Substitutions in a nanobody modelled against a RelE/StbE family toxin

The starting design was a 121-residue nanobody (VHH), modelled against an addiction module toxin of the RelE/StbE family from the Patescibacteria group. The target sequence may represent just one domain of that protein.

Target sequence: MKFQIALKPKAEKELEKLPKADYYRILSAFSILSNNPFIGKKMLGEYYGCYNYRVWPYRIIYQIDKKQLFVLVLQVGHRQGIYK

Starting nanobody: QVQLVESGGGLVQAGGSLRLSCTASGYTSSIYATAWYRQAPGKERELVAAIGSGGSTYYADSVKGRFTISRDNTKNTVSLQMDSLKPEDTAVYYCNAALKLGRGIILRFFWGQGTQVTVSS

This is the structural model for those sequences.
């Protein structure tokens, strides 16, 4: 069962800024999440209903749509900066 | 959609070489990146090398300097040249294609079935 990965504009811009080695590491994480997005950690507070998946030093913040089978990636950023 | 077929695996002595090939068919014009992964028994699948449509490459530290990824767009083929092979390189090697759809806001991934590489002492 595969999920499609959909990128919000913020996440798309963040990906474009990554060093190329890190970009490929994030892309690899998307491939993993496409196969099973439930391996991420549920988030609380402001990000209630979202998940995060770590690709040190980055986090991927996303939502899962089980009915439409897609993962909506909201942010991809350095751990300390992701709260902005 | 996209089908990926790996080839070139086999048994080789330590220090030897193998060349893996991954040939894509179907809607290949949307492939943005192609990567090789490997998985040894009892271990997680790991990214080995990747090549983007613009030609940029990535190598895991464990293979850097020994493996070379390359692309032949005329045959929709991505190859992994593996030199100076070690027993630790023994694994099933998988090809993965990343596709960009909708001006790059939708990503889909396709996997091949894998090819076994065994490196003996």
């Amino acid at each position: 069962m595969k999920f499609q990965i959909a990128l919000k504009p913020k996440a798309e811009k963040e990906l474009e800024k990554l060093p190329k080695a890190d970009y490929y590491r994030i892309l690899s994480a998307f491939s993993i999440l496409s196969n099973n997005p439930f391996i991420g950690k549920k988030m609380l507070g402001e990000y209630y209903g979202c998940y995060n998946y770590r690709v040190w030093p980055y986090r991927i913040i996303y939502q899962i749509d089980k009915k439409q089978l897609f993962v909506l990636v909201l942010q991809v950023g350095h751990r300390q900066g992701i709260y902005k | 959609q996209v089908q990926l077929v790996e080839s070139g695996g086999g048994l080789v002595q330590a220090g030897g070489s193998l060349r893996l090939s991954c040939t894509a068919s179907g809607y290949t014009s949307s492939i943005y990146a192609t990567a090789w992964y490997r998985q040894a028994p009892g271990k997680e699948r790991e990214l080995v090398a990747a090549i983007g449509s613009g030609g940029s490459t990535y190598y895991a530290d464990s293979v850097k300097g020994r493996f070379t990824i390359s692309r032949d767009n005329t045959k929709n083929t991505v190859s992994l040249q593996m030199d100076s092979l070690k027993p630790e390189d023994t694994a099933v090697y998988y090809c993965n294609a990343a596709l960009k759809l909708g001006r790059g806001i939708i990503l889909r991934f396709f996997w091949g079935q894998g090819t076994q590489v065994t490196v003996s002492s």

Residues are numbered sequentially along each chain, not by an antibody scheme. All structures and binding effects here were predicted from computer models, and none was measured.

The nanobody sat across a target helix and a nearby strand. In CDR2, A50, G52, S56 and Y58 gathered around target Y24, while Y32 of CDR1 met target Y23. Farther along the helix, framework Y37 and CDR3 N96 hydrogen-bonded to target S28 and S31, respectively. CDR3 also ran beside the strand, pairing the backbones of I105 and L107 with target L7 and I5, and the side chains of L107 and F109 lay against target F30. Each mutant was made from, and compared with, the best design up to that point, called the template.

1. G54→D was worth a look because it improved predicted binding. The CDR2 glycine had made no lasting contact, whereas the aspartate formed a salt bridge with target K20. Giving that lysine an oppositely charged partner, without sacrificing an existing contact, was the likely benefit. This mutant became the template.

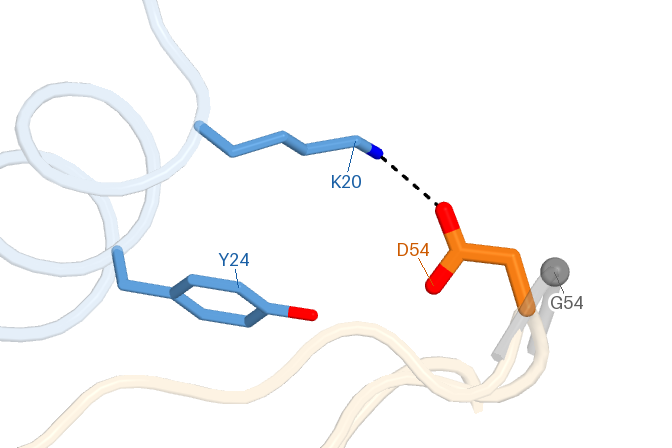
G54→D with target K20 and Y24, showing the old side chain in gray, the new one in orange and target residues in blue. In every panel, a dashed line is a polar contact in that particular model; only those that persist from model to model count as bonds in the text.

2. The binder was modified through Y32→E/I105→T, and its predicted affinity rose. In CDR1, ring packing against target Y23 gave way to a hydrogen bond from the glutamate, a natural acceptor for a tyrosine hydroxyl. In CDR3, threonine kept the backbone bond to target L7; like isoleucine, it is β-branched and comfortable in a strand. Neither substitution could be credited alone, and both were carried forward.

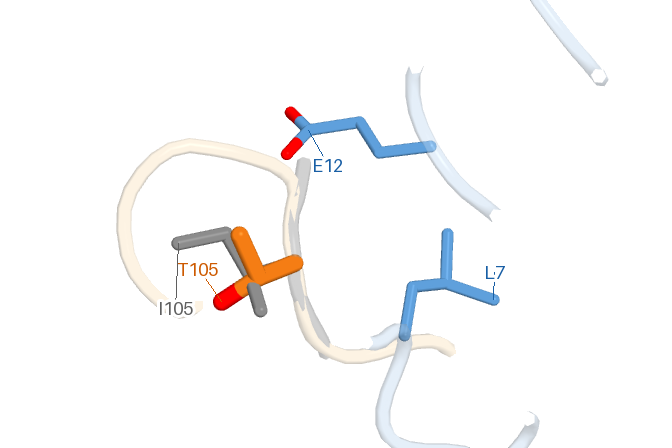
I105→T with target L7 and E12.

3. Predicted binding with K100→D worsened. The CDR3 lysine had only grazed target Y23, the aspartate found no regular partner, and binder L107 lost its packing against target I5. The charge reversal may have unsettled the loop, since the small contact lost at position 100 explained little. The template was retained.

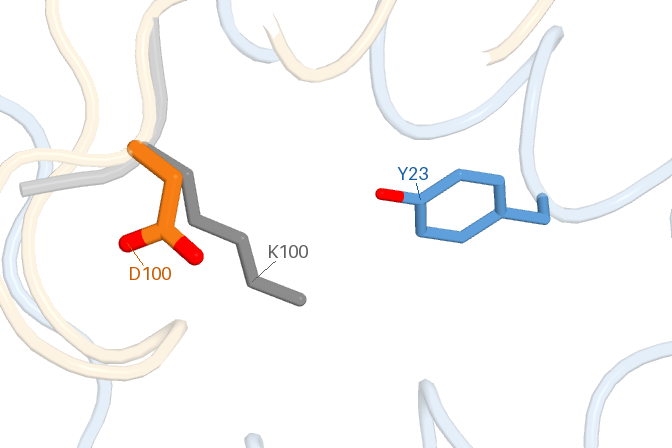
K100→D with target Y23.

4. With A50→G/S56→G, modelled affinity fell sharply. These CDR2 substitutions removed the alanine's packing against target Y24, along with the serine's side-chain hydrogen bond to Y24 and its contact with target K20. The backbone bond from position 56 survived. Binder D54 gained a hydrogen bond to Y24 and binder E32 settled against target Y23, but these did not compensate. The glycines probably left Y24 less well enclosed and the loop more flexible, and both were discarded.

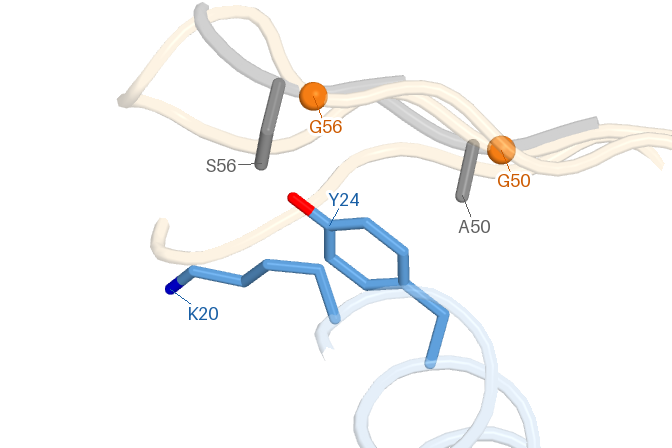
S56→G and A50→G with target K20 and Y24.

5. Within the binder, the D54→E/F109→G change greatly decreased predicted affinity. The mutant could not be placed reliably on the target, so its contacts were unknown. In the template, D54 had paired with target K20, and F109 of CDR3 had covered target F30, S31 and S34. Removing an entire aromatic ring seemed more disruptive than lengthening an acid, but the substitutions were not separated. Neither was kept.

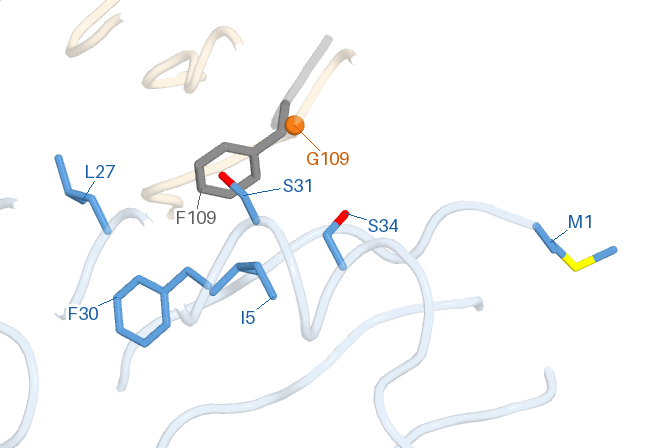
F109→G with target residues including F30, S31 and S34.

6. S56→G/Y58→R in the binder was expected to lower affinity substantially. This time G56 hardly reached target Y24, and the serine's hydrogen bonds and contact with target K20 were gone. R58 still lay against target A21, Y24 and R25, as the tyrosine had, but brought a positive charge close to R25. Repulsion and a looser hold on Y24 could both have contributed, outweighing new packing between binder E32 and target Y23. The template stood.

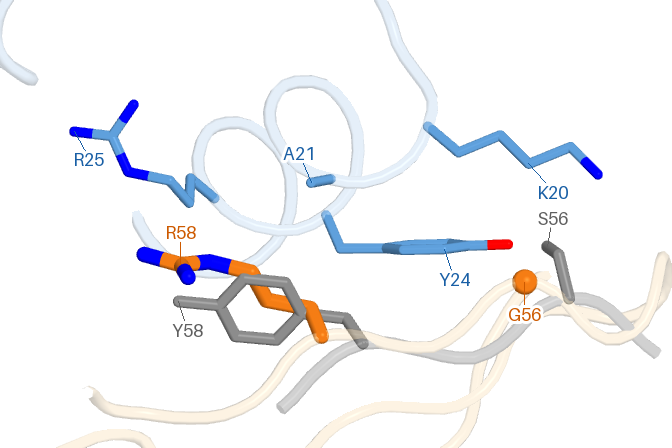
Y58→R and S56→G with target K20, A21, Y24 and R25.

7. E32→L/F109→L was worth a look because it severely impaired predicted binding. L32 could not hydrogen-bond to target Y23 and only brushed it. L109 reached the same target residues as before, F30, S31 and S34, though perhaps less snugly than a flat ring. Elsewhere, binder I106 left target A6. A new salt bridge from binder K100 to target E12 and a contact between binder W111 and target S31 did not rescue the mutant, which was dropped.

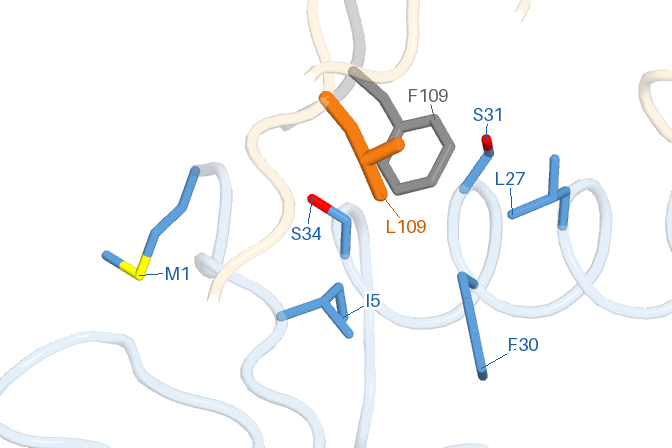
F109→L with target residues including F30, S31 and S34.

8. The binder was altered through I51→M/G52→E, and its computed affinity fell steeply. M51 lost the isoleucine's marginal contact with target Y24. E52 formed a salt bridge with target K20 and pressed against Y24, but the backbone bonds from binder positions 52 and 56 to Y24 disappeared. So did the D54 salt bridge and the E32 hydrogen bond to target Y23. The new acid apparently took over K20 at the cost of the surrounding arrangement. Neither substitution was adopted.

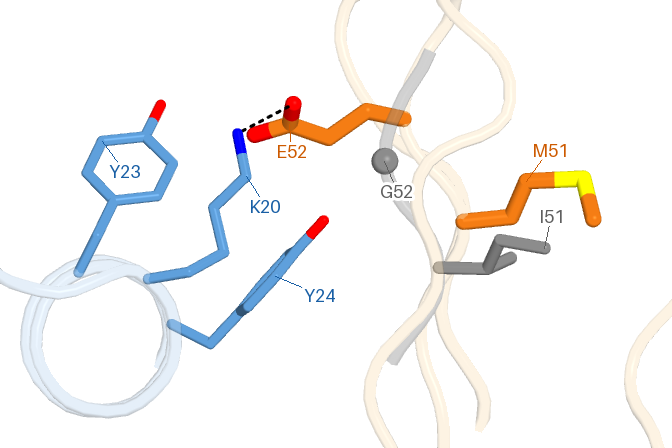
G52→E and I51→M with target K20, Y23 and Y24.

9. Predicted binding with R108→K held about level. The lysine in CDR3 preserved the positive charge and the packing against target Q4, but not the arginine's hydrogen bond to it. That bond apparently contributed little. With no clear gain, the template kept its arginine.

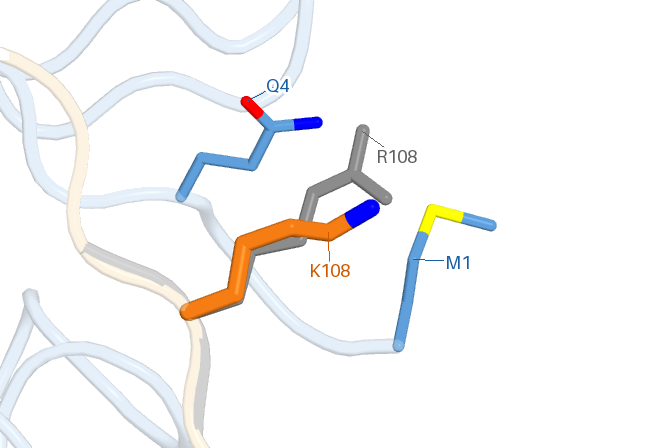
R108→K with target M1 and Q4.

10. With G104→K/R108→K, predicted affinity fell. K108 again lay against target Q4 without a hydrogen bond. In CDR3, G104 had skimmed target L7 and E12, whereas K104 skimmed only L7 and formed no salt bridge. Because R108→K alone had been roughly neutral, suspicion fell on position 104, where glycine may allow a backbone shape that other residues resist. The mutant was set aside.

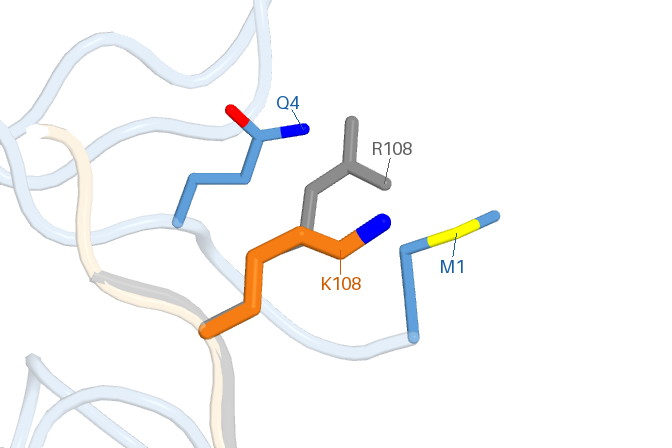
R108→K with target M1 and Q4.

11. Within the binder, the E32→N/G52→A change markedly decreased modelled affinity. N32 still hydrogen-bonded to target Y23, and A52 kept the backbone bond to target Y24 while adding packing against it. These contacts did not account for so large a loss. The missing charge or a crowded methyl group might have been responsible, and the template was left unchanged.

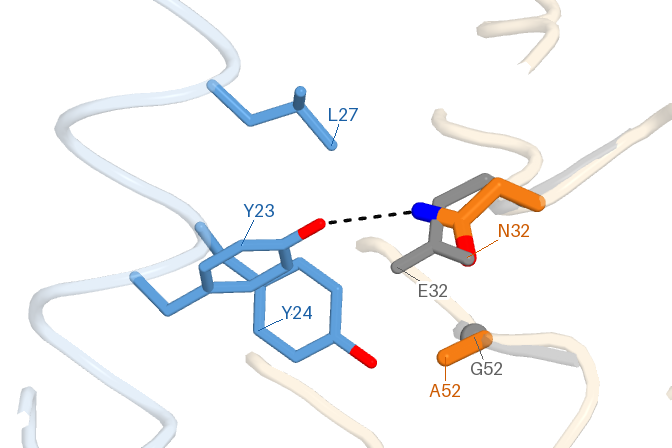
E32→N and G52→A with target Y23, Y24 and L27.

12. G104→W/I106→R in CDR3 was expected to lower affinity. Despite its size, the tryptophan found no stable contact. R106 kept target A6 but exchanged target Q4 for F70. Binder T105 gained packing against target L7 and a hydrogen bond to target E12, while binder L107 lost its packing with target I5. This was consistent with a preference for glycine at 104, although R106 could have shared the blame. Neither was carried forward.

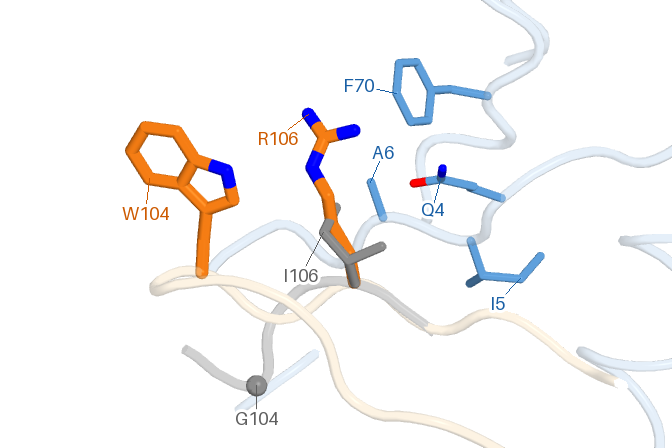
I106→R and G104→W with target Q4, I5, A6 and F70.

13. E32→L/Y58→I was worth a look because it strongly impaired computed binding. L32 contacted target L27 instead of hydrogen-bonding to target Y23, and the shorter I58 retained target A21 and Y24 but missed R25. Binder A50 also lost its contact with Y24, as did the backbone bonds from binder G52 and S56, though D54 gained a hydrogen bond to it. The tyrosine at 58 may have helped seat the whole of CDR2. The template was retained.

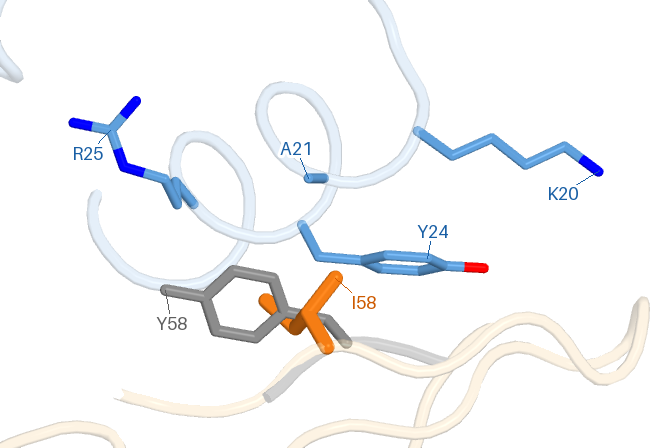
Y58→I with target K20, A21, Y24 and R25.

14. The binder was modified through G52→A alone, and its predicted affinity dropped sharply. Packing against target Y24 replaced the glycine's backbone hydrogen bond. This substitution could by itself have explained mutant 11, although there the bond had survived. What all the position 52 mutants shared was a side chain against Y24, suggesting too little room even for a methyl group. The glycine stayed.

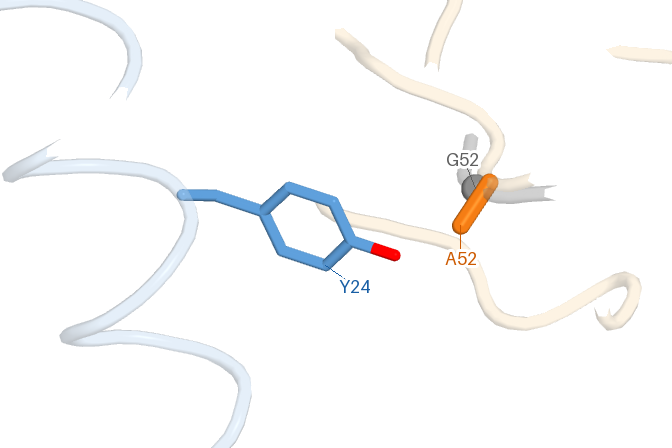
G52→A with target Y24.

15. Predicted binding with A33→G/L107→V worsened greatly. In CDR1, removing the alanine's methyl group ended its contact with target Y24. In CDR3, valine kept the backbone pairing with target I5 but lost the leucine's side-chain packing against I5 and target F30. Both substitutions withdrew nonpolar surface from the interface, and either could have left a costly gap. They were discarded.

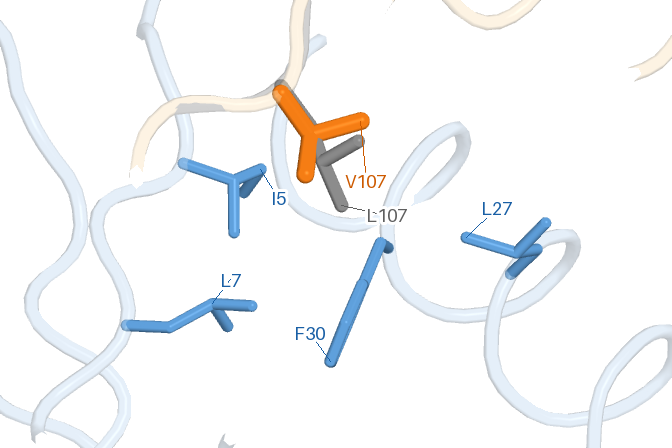
L107→V with target I5, L7, L27 and F30.

16. With I51→Y/L107→F, predicted affinity rose. Y51, like the isoleucine, made only glancing contact with target Y24. F107 preserved the backbone bond to target I5 and the contact with target F30, and traded side-chain packing against I5 for target L7, L15 and L27. Binder E32 gained packing against target Y23, while binder S56 lost its backbone bond to Y24 and binder I106 left target A6. Better filling of the hydrophobic pocket between strand and helices was the likeliest explanation, though F107 was not tried alone. Both substitutions were kept.

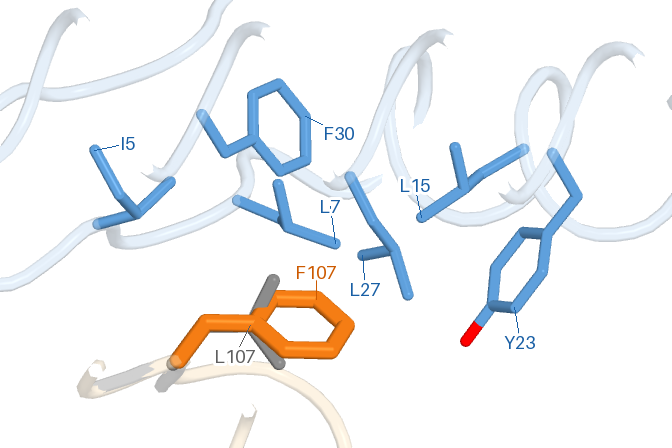
L107→F with target I5, L7, L15, Y23, L27 and F30.

Mutant 16 was the best design overall, carrying Y32→E/I51→Y/G54→D/I105→T/L107→F. It was predicted to bind far better than the starting nanobody, and its interface was modelled with confidence.

Final nanobody: QVQLVESGGGLVQAGGSLRLSCTASGYTSSIEATAWYRQAPGKERELVAAYGSDGSTYYADSVKGRFTISRDNTKNTVSLQMDSLKPEDTAVYYCNAALKLGRGTIFRFFWGQGTQVTVSS

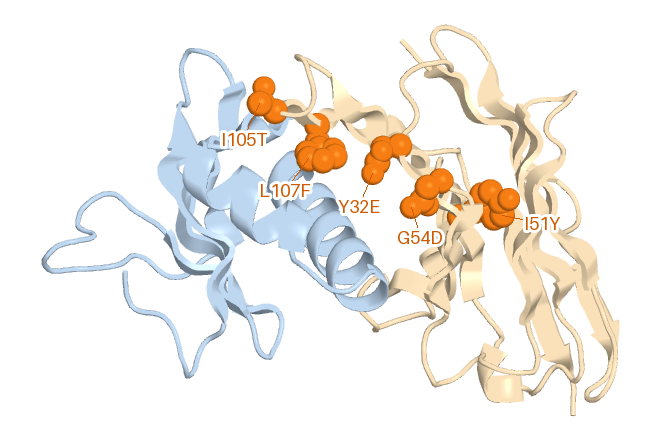
The final complex, with the target in pale blue, the binder in pale orange and the side chains that differ from the start as orange spheres.

For this target, the predictions favor a close fit around its Y24: glycine at binder position 52, small side chains at A33 and A50, a hydroxyl at S56 and an aromatic ring at Y58. Beside these, they favor aspartate at binder 54 for target K20 and glutamate at binder 32 for target Y23. In CDR3, they favor backbone pairing from 105 and 107 to the target strand, with phenylalanines at 107 and 109 covering the hydrophobic surface around target F30. Binder Y37 and N96 bonded to the target's serines in both the first and final models but were never varied, and position 108 tolerated either arginine or lysine.

The clearest thing to avoid is a side chain at binder 52, and aspartate at 100 was also unfavorable. On the less direct evidence of paired substitutions, the predictions discourage replacing G104, trimming the binder side chains that surround target Y24 and F30, and placing a positive charge beside target R25.